Scientist: How does a small protein hold a surface where nonpolar side chains and backbone sit among charged arginines? Our target is sarcosine oxidase subunit gamma from Nocardioidaceae, and the binder is an 85-residue minibinder.

The target sequence is MTADVLALRRSPLHGTGFGLAAPGLTMAEEPFRSLVEVRSPAAPAGELVWRLGPDWWLVDGPPAPVVALEVPLAGELRAAGGVATDVSAHRTTLVLTGPHAATLIAHGCPIDLSIVPVGGCVQGTLAGAQVALGRTGPDSLRVYVRAAFARHLATWLSDAATPYVE

The starting binder is GDLAWPYFIEEEGDEDDEDLESASIVSMYLEDPSPEALDAVADVLRDHSENGGTADELVEALRDAVEEGDLEDYTISKSTFYFAR

Colleague: Every structure and binding outcome we discuss is computed, not measured. Initially, the binder's first strand runs along target Arg9 to Pro12, its helix meets the target's N-terminal helix, and its other strands reach target Ala89, Ala147 and Ala148. Each step makes substitutions in the parent sequence, the best binder so far.

Scientist: Does Leu38Met/Ala42Gly cost us anything in binding?

Colleague: No, predicted binding holds. In the binder's helix, Leu38 grazes target Thr2 and Val5, while the flexible methionine settles against target Met1 and Val5. Position 42 only brushes the target with either residue. The closer fit brings no clear gain, so the parent sequence stays.

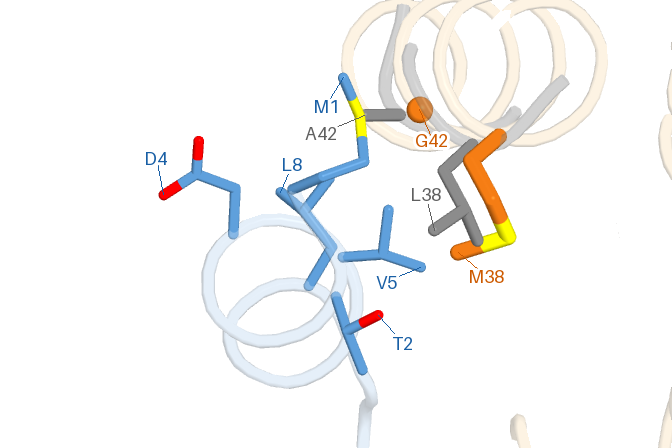
Leu38Met/Ala42Gly is shown with old side chains gray, new ones orange, and target residues, including Met1, Val5 and Leu8, blue. Only one of the repeated predictions is pictured each time, with dashes for its possible hydrogen bonds; only those that persist from model to model count as bonds in the text.

Scientist: Does Arg46Glu/Phe81Asn outperform the parent sequence?

Colleague: No, they are predicted to perform alike. Reversing the charge at helix position 46 removes a salt bridge to target Asp4 but keeps contact with target Leu8. On the third strand, Asn81 meets target Ala148 as phenylalanine does. New packing by binder Val41 and Phe83 may offset the lost bridge. Neither substitution is kept.

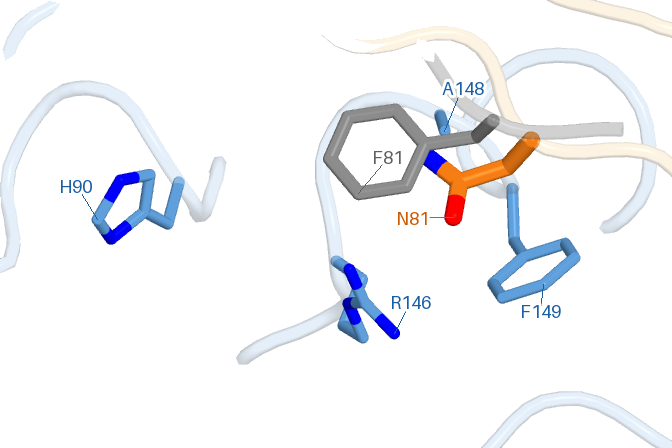
Phe81Asn is shown with target Arg146, Ala148 and Phe149.

Scientist: If we introduce Leu3Ala/Asp39Pro/His48Asn, should we expect improvement?

Colleague: No, expect a decline. In the parent sequence, Leu3 skims target Val5 and Pro65, Asp39 rests against target Met1, and His48 grazes target Arg10. The variant cannot be placed reliably, so its contacts are unknown. Proline lacks a backbone NH and may disturb the helix, but its effect is not isolated.

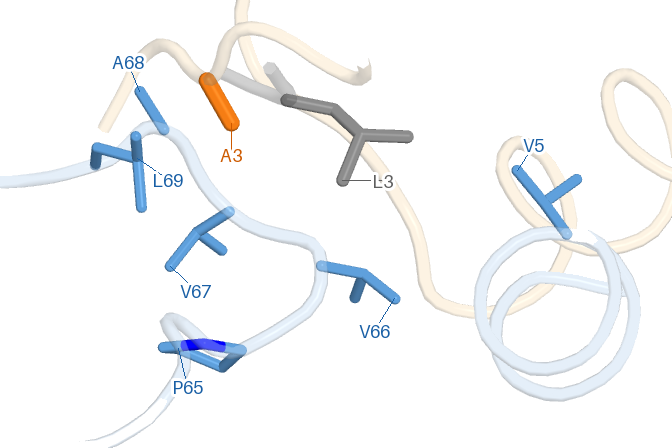
Leu3Ala is overlaid on the parent's pose, with target Val5 and Pro65.

Scientist: Is Pro6Ile/Tyr7Trp/Phe83Trp worse at binding than the parent sequence?

Colleague: No, it is predicted to be equivalent, although the pose shifts. Position 6 moves from target Ala89 to Arg9. Binder Tyr7 lies along target Arg9 and Arg10, whereas Trp7 pairs with the Arg10 backbone and takes over target Ser11 and Pro12 from binder Phe8. Position 83 loses its faint contacts. This rearrangement is not carried forward.

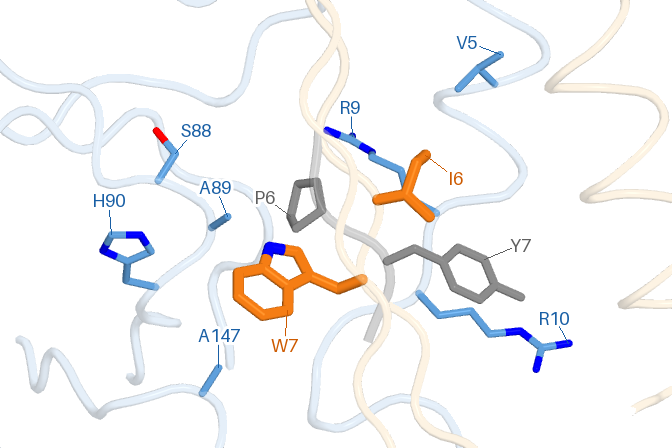
Pro6Ile/Tyr7Trp is shown with target Arg9, Arg10 and Ala89.

Scientist: Is Gly1Asp/Pro6Asp/Ala42Met predicted to strengthen or weaken binding?

Colleague: It is predicted to weaken it, and no dependable placement emerges. Beforehand, binder Gly1 has no lasting contact, Pro6 sits against target Ala89, and Ala42 brushes target Val5 and Leu8. A charge beside a nonpolar patch or crowding between helices could be responsible.

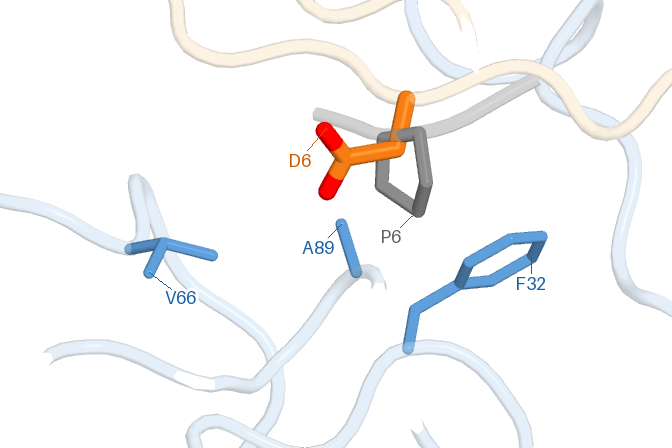
Pro6Asp is shown with target Phe32, Val66 and Ala89.

Scientist: Does Asp39Glu/Leu45His cost us any binding?

Colleague: Yes, predicted binding falls, and the binder's position becomes uncertain. In the parent's helix, Asp39 meets target Met1 and Leu45 meets target Leu8. Polar histidine probably suits that leucine less well, though the longer glutamate could also matter.

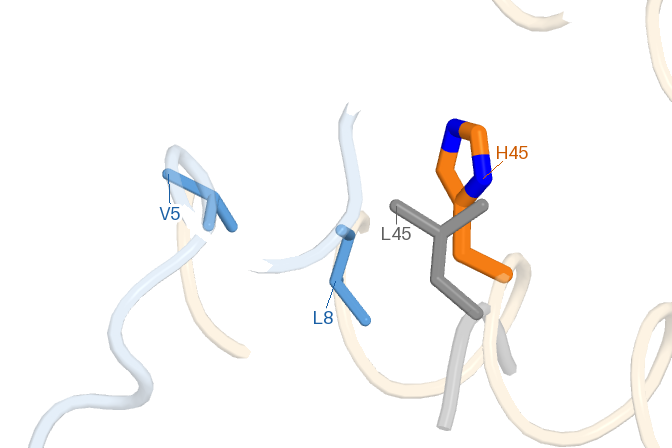
Leu45His is shown with target Val5 and Leu8.

Scientist: Does Pro6Ser/Glu10Phe bind better than the parent sequence?

Colleague: No, the predictions are much alike. On the first strand, Ser6 preserves contact with target Ala89. Phe10 lies against target Arg151, as aromatic rings often do with arginine, but gives up glutamate's salt bridge. New hydrogen bonds to the backbone of target Val5 and Pro65 may compensate. The parent sequence stays.

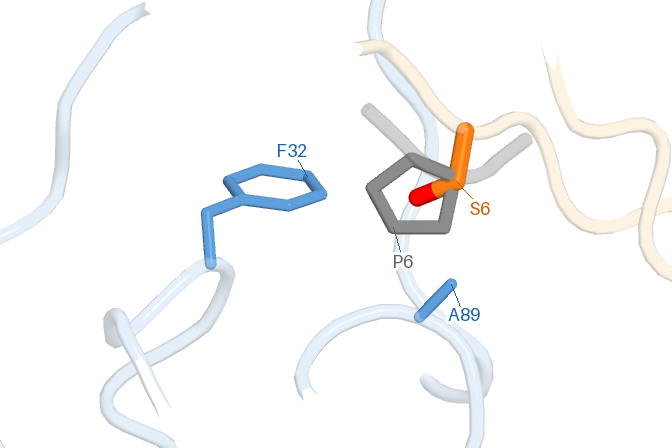
Pro6Ser is shown with target Phe32 and Ala89.

Scientist: Should we expect Phe8Leu/Leu38Phe/Phe81Gln to improve the binder?

Colleague: No, a decline is expected, with no trustworthy pose to inspect. The parent's Phe8 covers target Ser11, Pro12 and Ala147, and its Phe81 covers target Ala148. Removing both rings may sacrifice broad packing surfaces, while a ring at the lightly engaged helix position 38 may fit poorly.

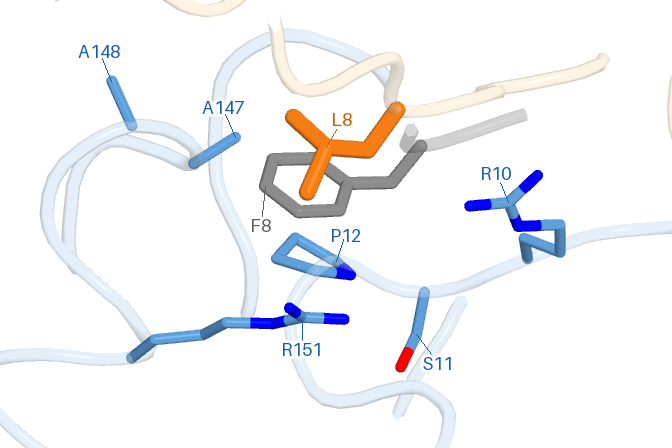
Phe8Leu is shown with target Ser11, Pro12 and Ala147.

Scientist: Would Phe8Trp/Ser27Val strengthen or weaken binding?

Colleague: It is predicted to strengthen it, and both substitutions enter the parent sequence. Binder Trp8 keeps the backbone hydrogen bond to target Arg10, and its larger ring extends the packing to target Arg10 and Ala148. On the second strand, nonpolar Val27 settles against target Ala89, which serine only grazes. Either could supply the gain.

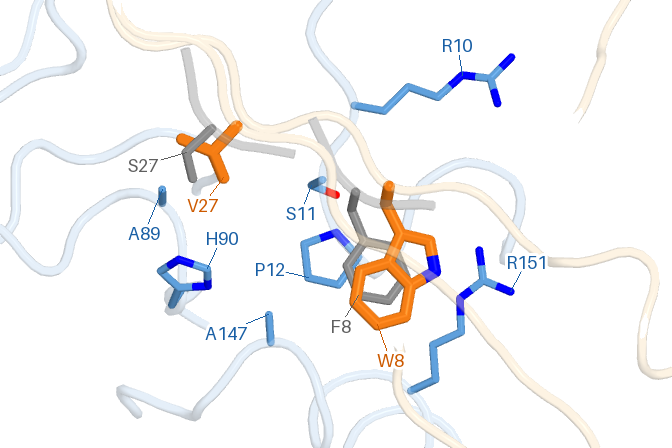
Phe8Trp/Ser27Val is shown with target Arg10, Pro12, Ala89 and Ala147.

Scientist: Is there a binding cost to Pro6Gln/Asp39Asn/Phe83Arg?

Colleague: No, predicted binding improves, and all three are kept. Gln6 retains proline's backbone bond to target Arg10 and its contacts with target Phe32 and Ala89. Asn39 still meets target Met1, while Arg83 touches target Ala148 less than phenylalanine does. These contacts do not explain the gain, though glutamine generally suits a strand better than proline.

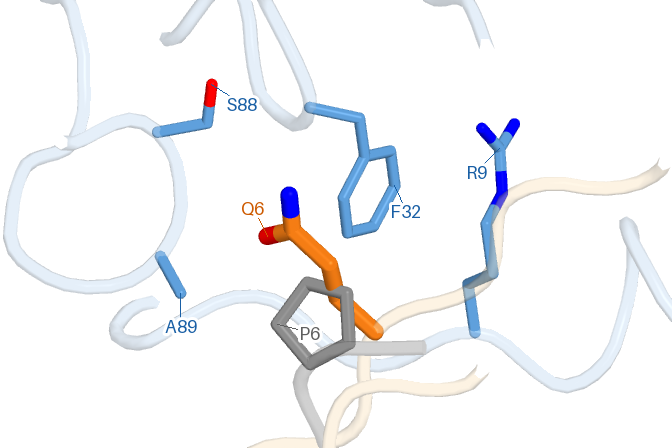
Pro6Gln is shown with target Arg9, Phe32 and Ala89.

Scientist: Does Trp8Phe/Ile9Val/Ser49Ala outperform this parent sequence?

Colleague: No, it is predicted to underperform. The smaller ring at position 8 no longer reaches target Ala148, although the backbone pairing survives. Position 9 has no stable contact either way, and helix position 49 loses its light touch on target Leu8 and Arg10. Any of the three might contribute.

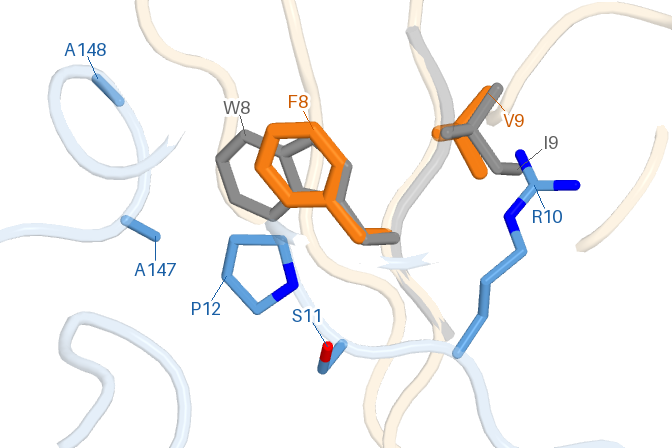
Trp8Phe/Ile9Val is shown with target Arg10, Pro12 and Ala148.

Scientist: If we introduce Trp5Val/Trp8Phe/Ser22Leu, should the binder improve?

Colleague: Yes, a large improvement is expected, and this becomes the parent sequence. Binder position 5 lets go of target Val5 but stays against target Arg9. Binder Phe8 lies along target Arg10 to Pro12, and position 22 remains off the interface. Elsewhere, binder Glu21 gains a salt bridge to target Arg151, while binder Arg46 loses its bridge to target Asp4. Since Trp8Phe also appears in the preceding decline, the gain plausibly involves Val5 or Leu22 in the binder, perhaps by favoring its strands.

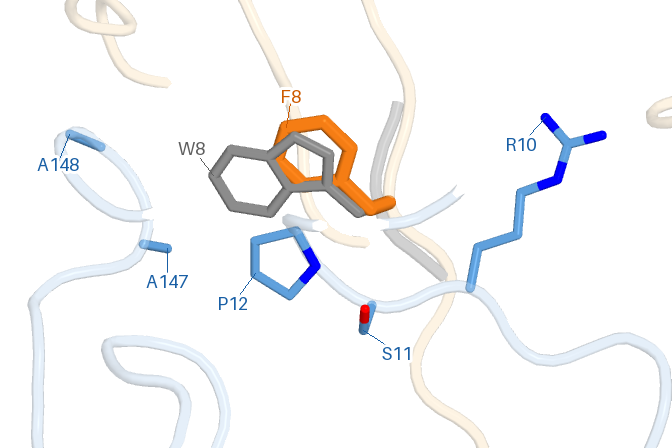
Trp8Phe is shown with target Arg10, Ser11 and Pro12.

Scientist: Is Thr80Ser/Arg83Tyr worse at binding?

Colleague: Yes, it is predicted to be far worse. In the current parent, Arg83 hydrogen-bonds to the backbone of target Pro12 and lies against target Ala148 and Arg151, despite the like charge. Tyr83 merely skims that arginine, and the salt bridge from binder Glu21 disappears. Those losses may explain the drop, though Ser80, without engaging the target, could weaken the third strand.

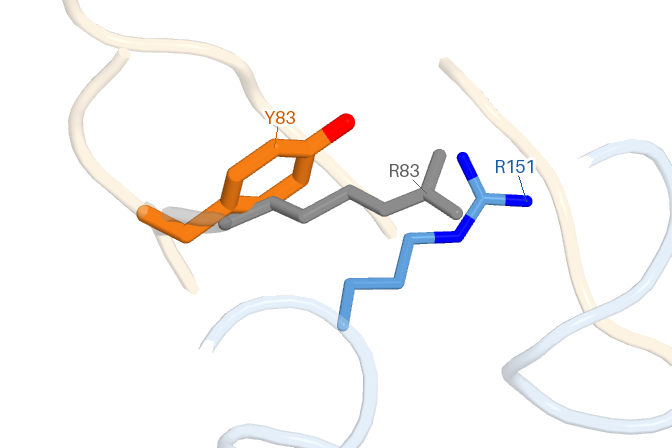
Arg83Tyr is shown with target Arg151, the old binder overlaid on the new pose.

Scientist: Which way does Asp73Asn/Ala84Pro move binding?

Colleague: It is predicted to strengthen it, so both third-strand substitutions carry forward. Ala84 pairs with the backbone of target Ala148; Pro84 instead makes a backbone hydrogen bond to target Arg151, while staying against target Phe149. Proline's rigid ring may suit that aromatic neighbor. Position 73 has no lasting target contact, but removing its charge could also help.

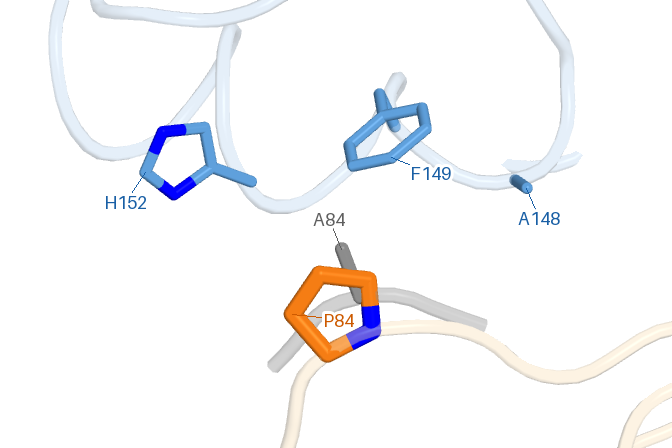
Ala84Pro is shown with target Ala148, Phe149 and His152.

Scientist: Does Ile25His/Phe81Leu cost us anything?

Colleague: Yes, a great deal of predicted binding. On the second strand, Ile25 rests against target Ala89; histidine adds a hydrogen bond to that residue's backbone and reaches target Pro12 and Ala147. Leu81 keeps target Ala148 but loses Ala147. The cost of burying polar histidine, or of losing the phenyl ring, may outweigh the added contacts.

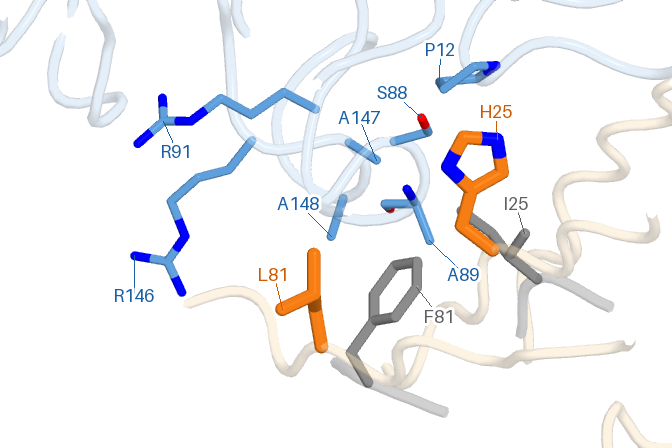
Ile25His/Phe81Leu is shown with target Pro12, Ala89, Ala147 and Ala148.

Scientist: Does Ala42Leu/Arg46His/Tyr82Phe outperform the parent sequence?

Colleague: No, it is predicted to fall far short. Leu42 presses against target Asp4, Val5 and Leu8, which alanine only brushes, while His46 largely loses arginine's contact with target Leu8. Position 82 stays marginal. Binder Pro35 and Val41 also lose their packing, so the bulkier leucine may be wedging the helices apart.

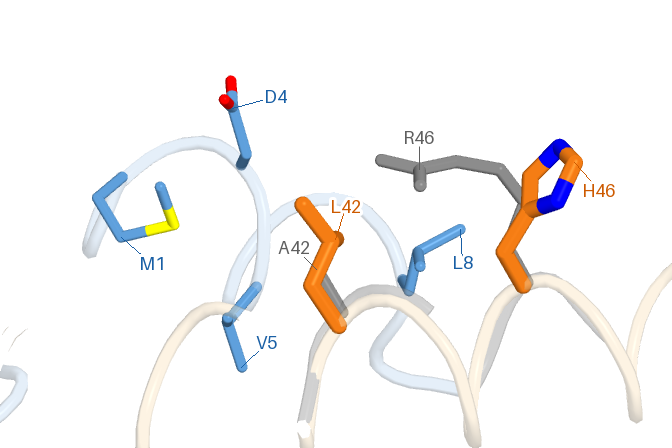
Ala42Leu/Arg46His is shown with target Asp4, Val5 and Leu8.

Scientist: With Leu38Asp/Leu45Ile, should we expect improvement?

Colleague: No, expect a steep decline. Binder Leu38 lies against target Met1 and Thr2; aspartate keeps the former and hydrogen-bonds to the latter, which may not repay stripping water from a carboxylate. Ile45 still meets target Leu8, but its branching near the backbone suits helices less well. Binder Tyr7 also loses its packing against target Leu8 and Arg9.

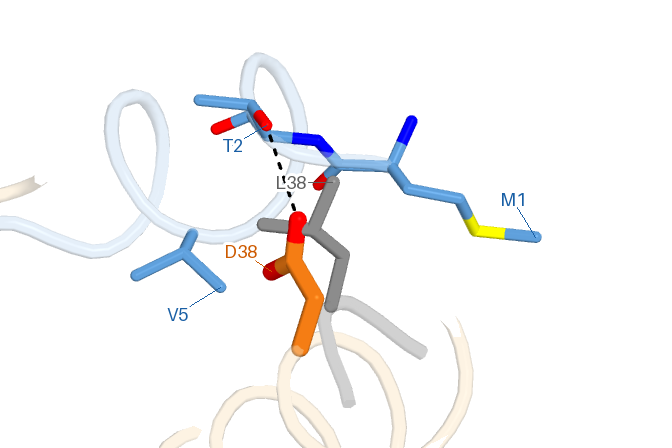
Leu38Asp is shown with target Met1, Thr2 and Val5.

Scientist: Is Ala4Asp/Val41Lys a poorer binder than the parent sequence?

Colleague: Yes, far poorer in the predictions. Position 4, on the first strand, touches the target only lightly either way. In the helix, Val41 sits against target Val5, whereas lysine finds no stable partner, and binder Pro35 loses target Met1. A long, charged side chain probably suits this nonpolar patch badly, although the aspartate may share the blame.

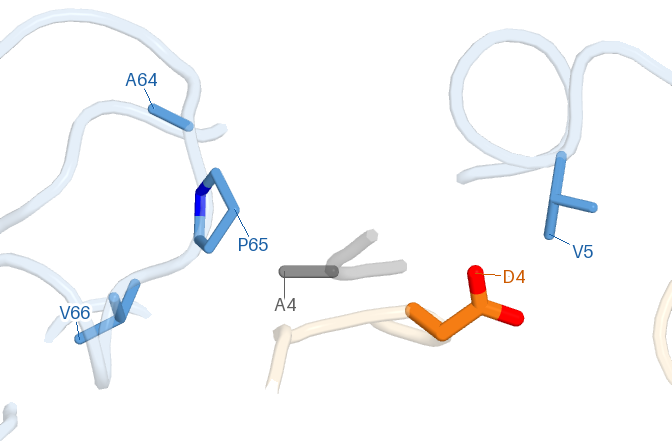
Ala4Asp is shown with target Val5, Ala64 and Pro65.

Scientist: Which design comes out best overall?

Colleague: The one carrying Trp5Val/Pro6Gln/Ser22Leu/Ser27Val/Asp39Asn/Asp73Asn/Phe83Arg/Ala84Pro, with position 8 back at phenylalanine. It is predicted to bind far better than the start, and its interface is modelled with confidence.

Its sequence is GDLAVQYFIEEEGDEDDEDLELASIVVMYLEDPSPEALNAVADVLRDHSENGGTADELVEALRDAVEEGDLENYTISKSTFYRPR

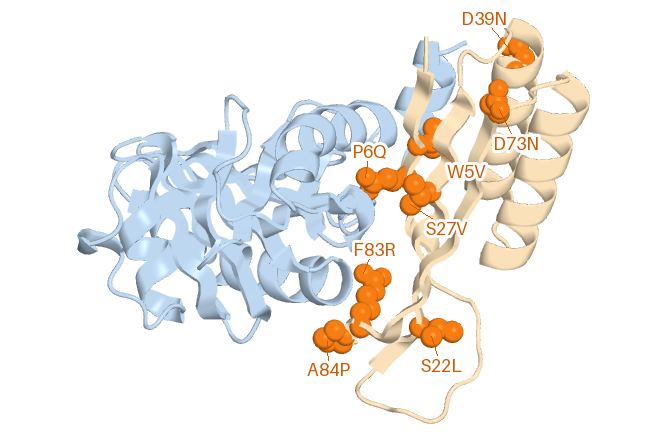
The final complex shows the target in pale blue and the binder in pale orange, with side chains that differ from the start as orange spheres.

Scientist: So what does this target want from a binder?

Colleague: The predictions favor a first strand whose Gln6 and Phe8 pair with the backbone of target Arg10, with aromatic rings at binder positions 7 and 8. They favor a nonpolar helix face, binder Pro35, Leu38, Val41 and Leu45, against target Met1, Val5 and Leu8, with a small residue at position 42. Binder Ile25 covers target Ala89, Phe81 covers target Ala147 and Ala148, and Pro84 meets target Phe149. Binder Glu10 and Glu21 supply negative charge to target Arg151, with binder Arg83 alongside.

They argue against charge at binder positions 38 and 41, bulk at 42, histidine at 25 or 45, proline at 39 and tyrosine at 83. Each warning is an inference, because the substitutions come in groups, and added contacts alone do not ensure better predicted binding.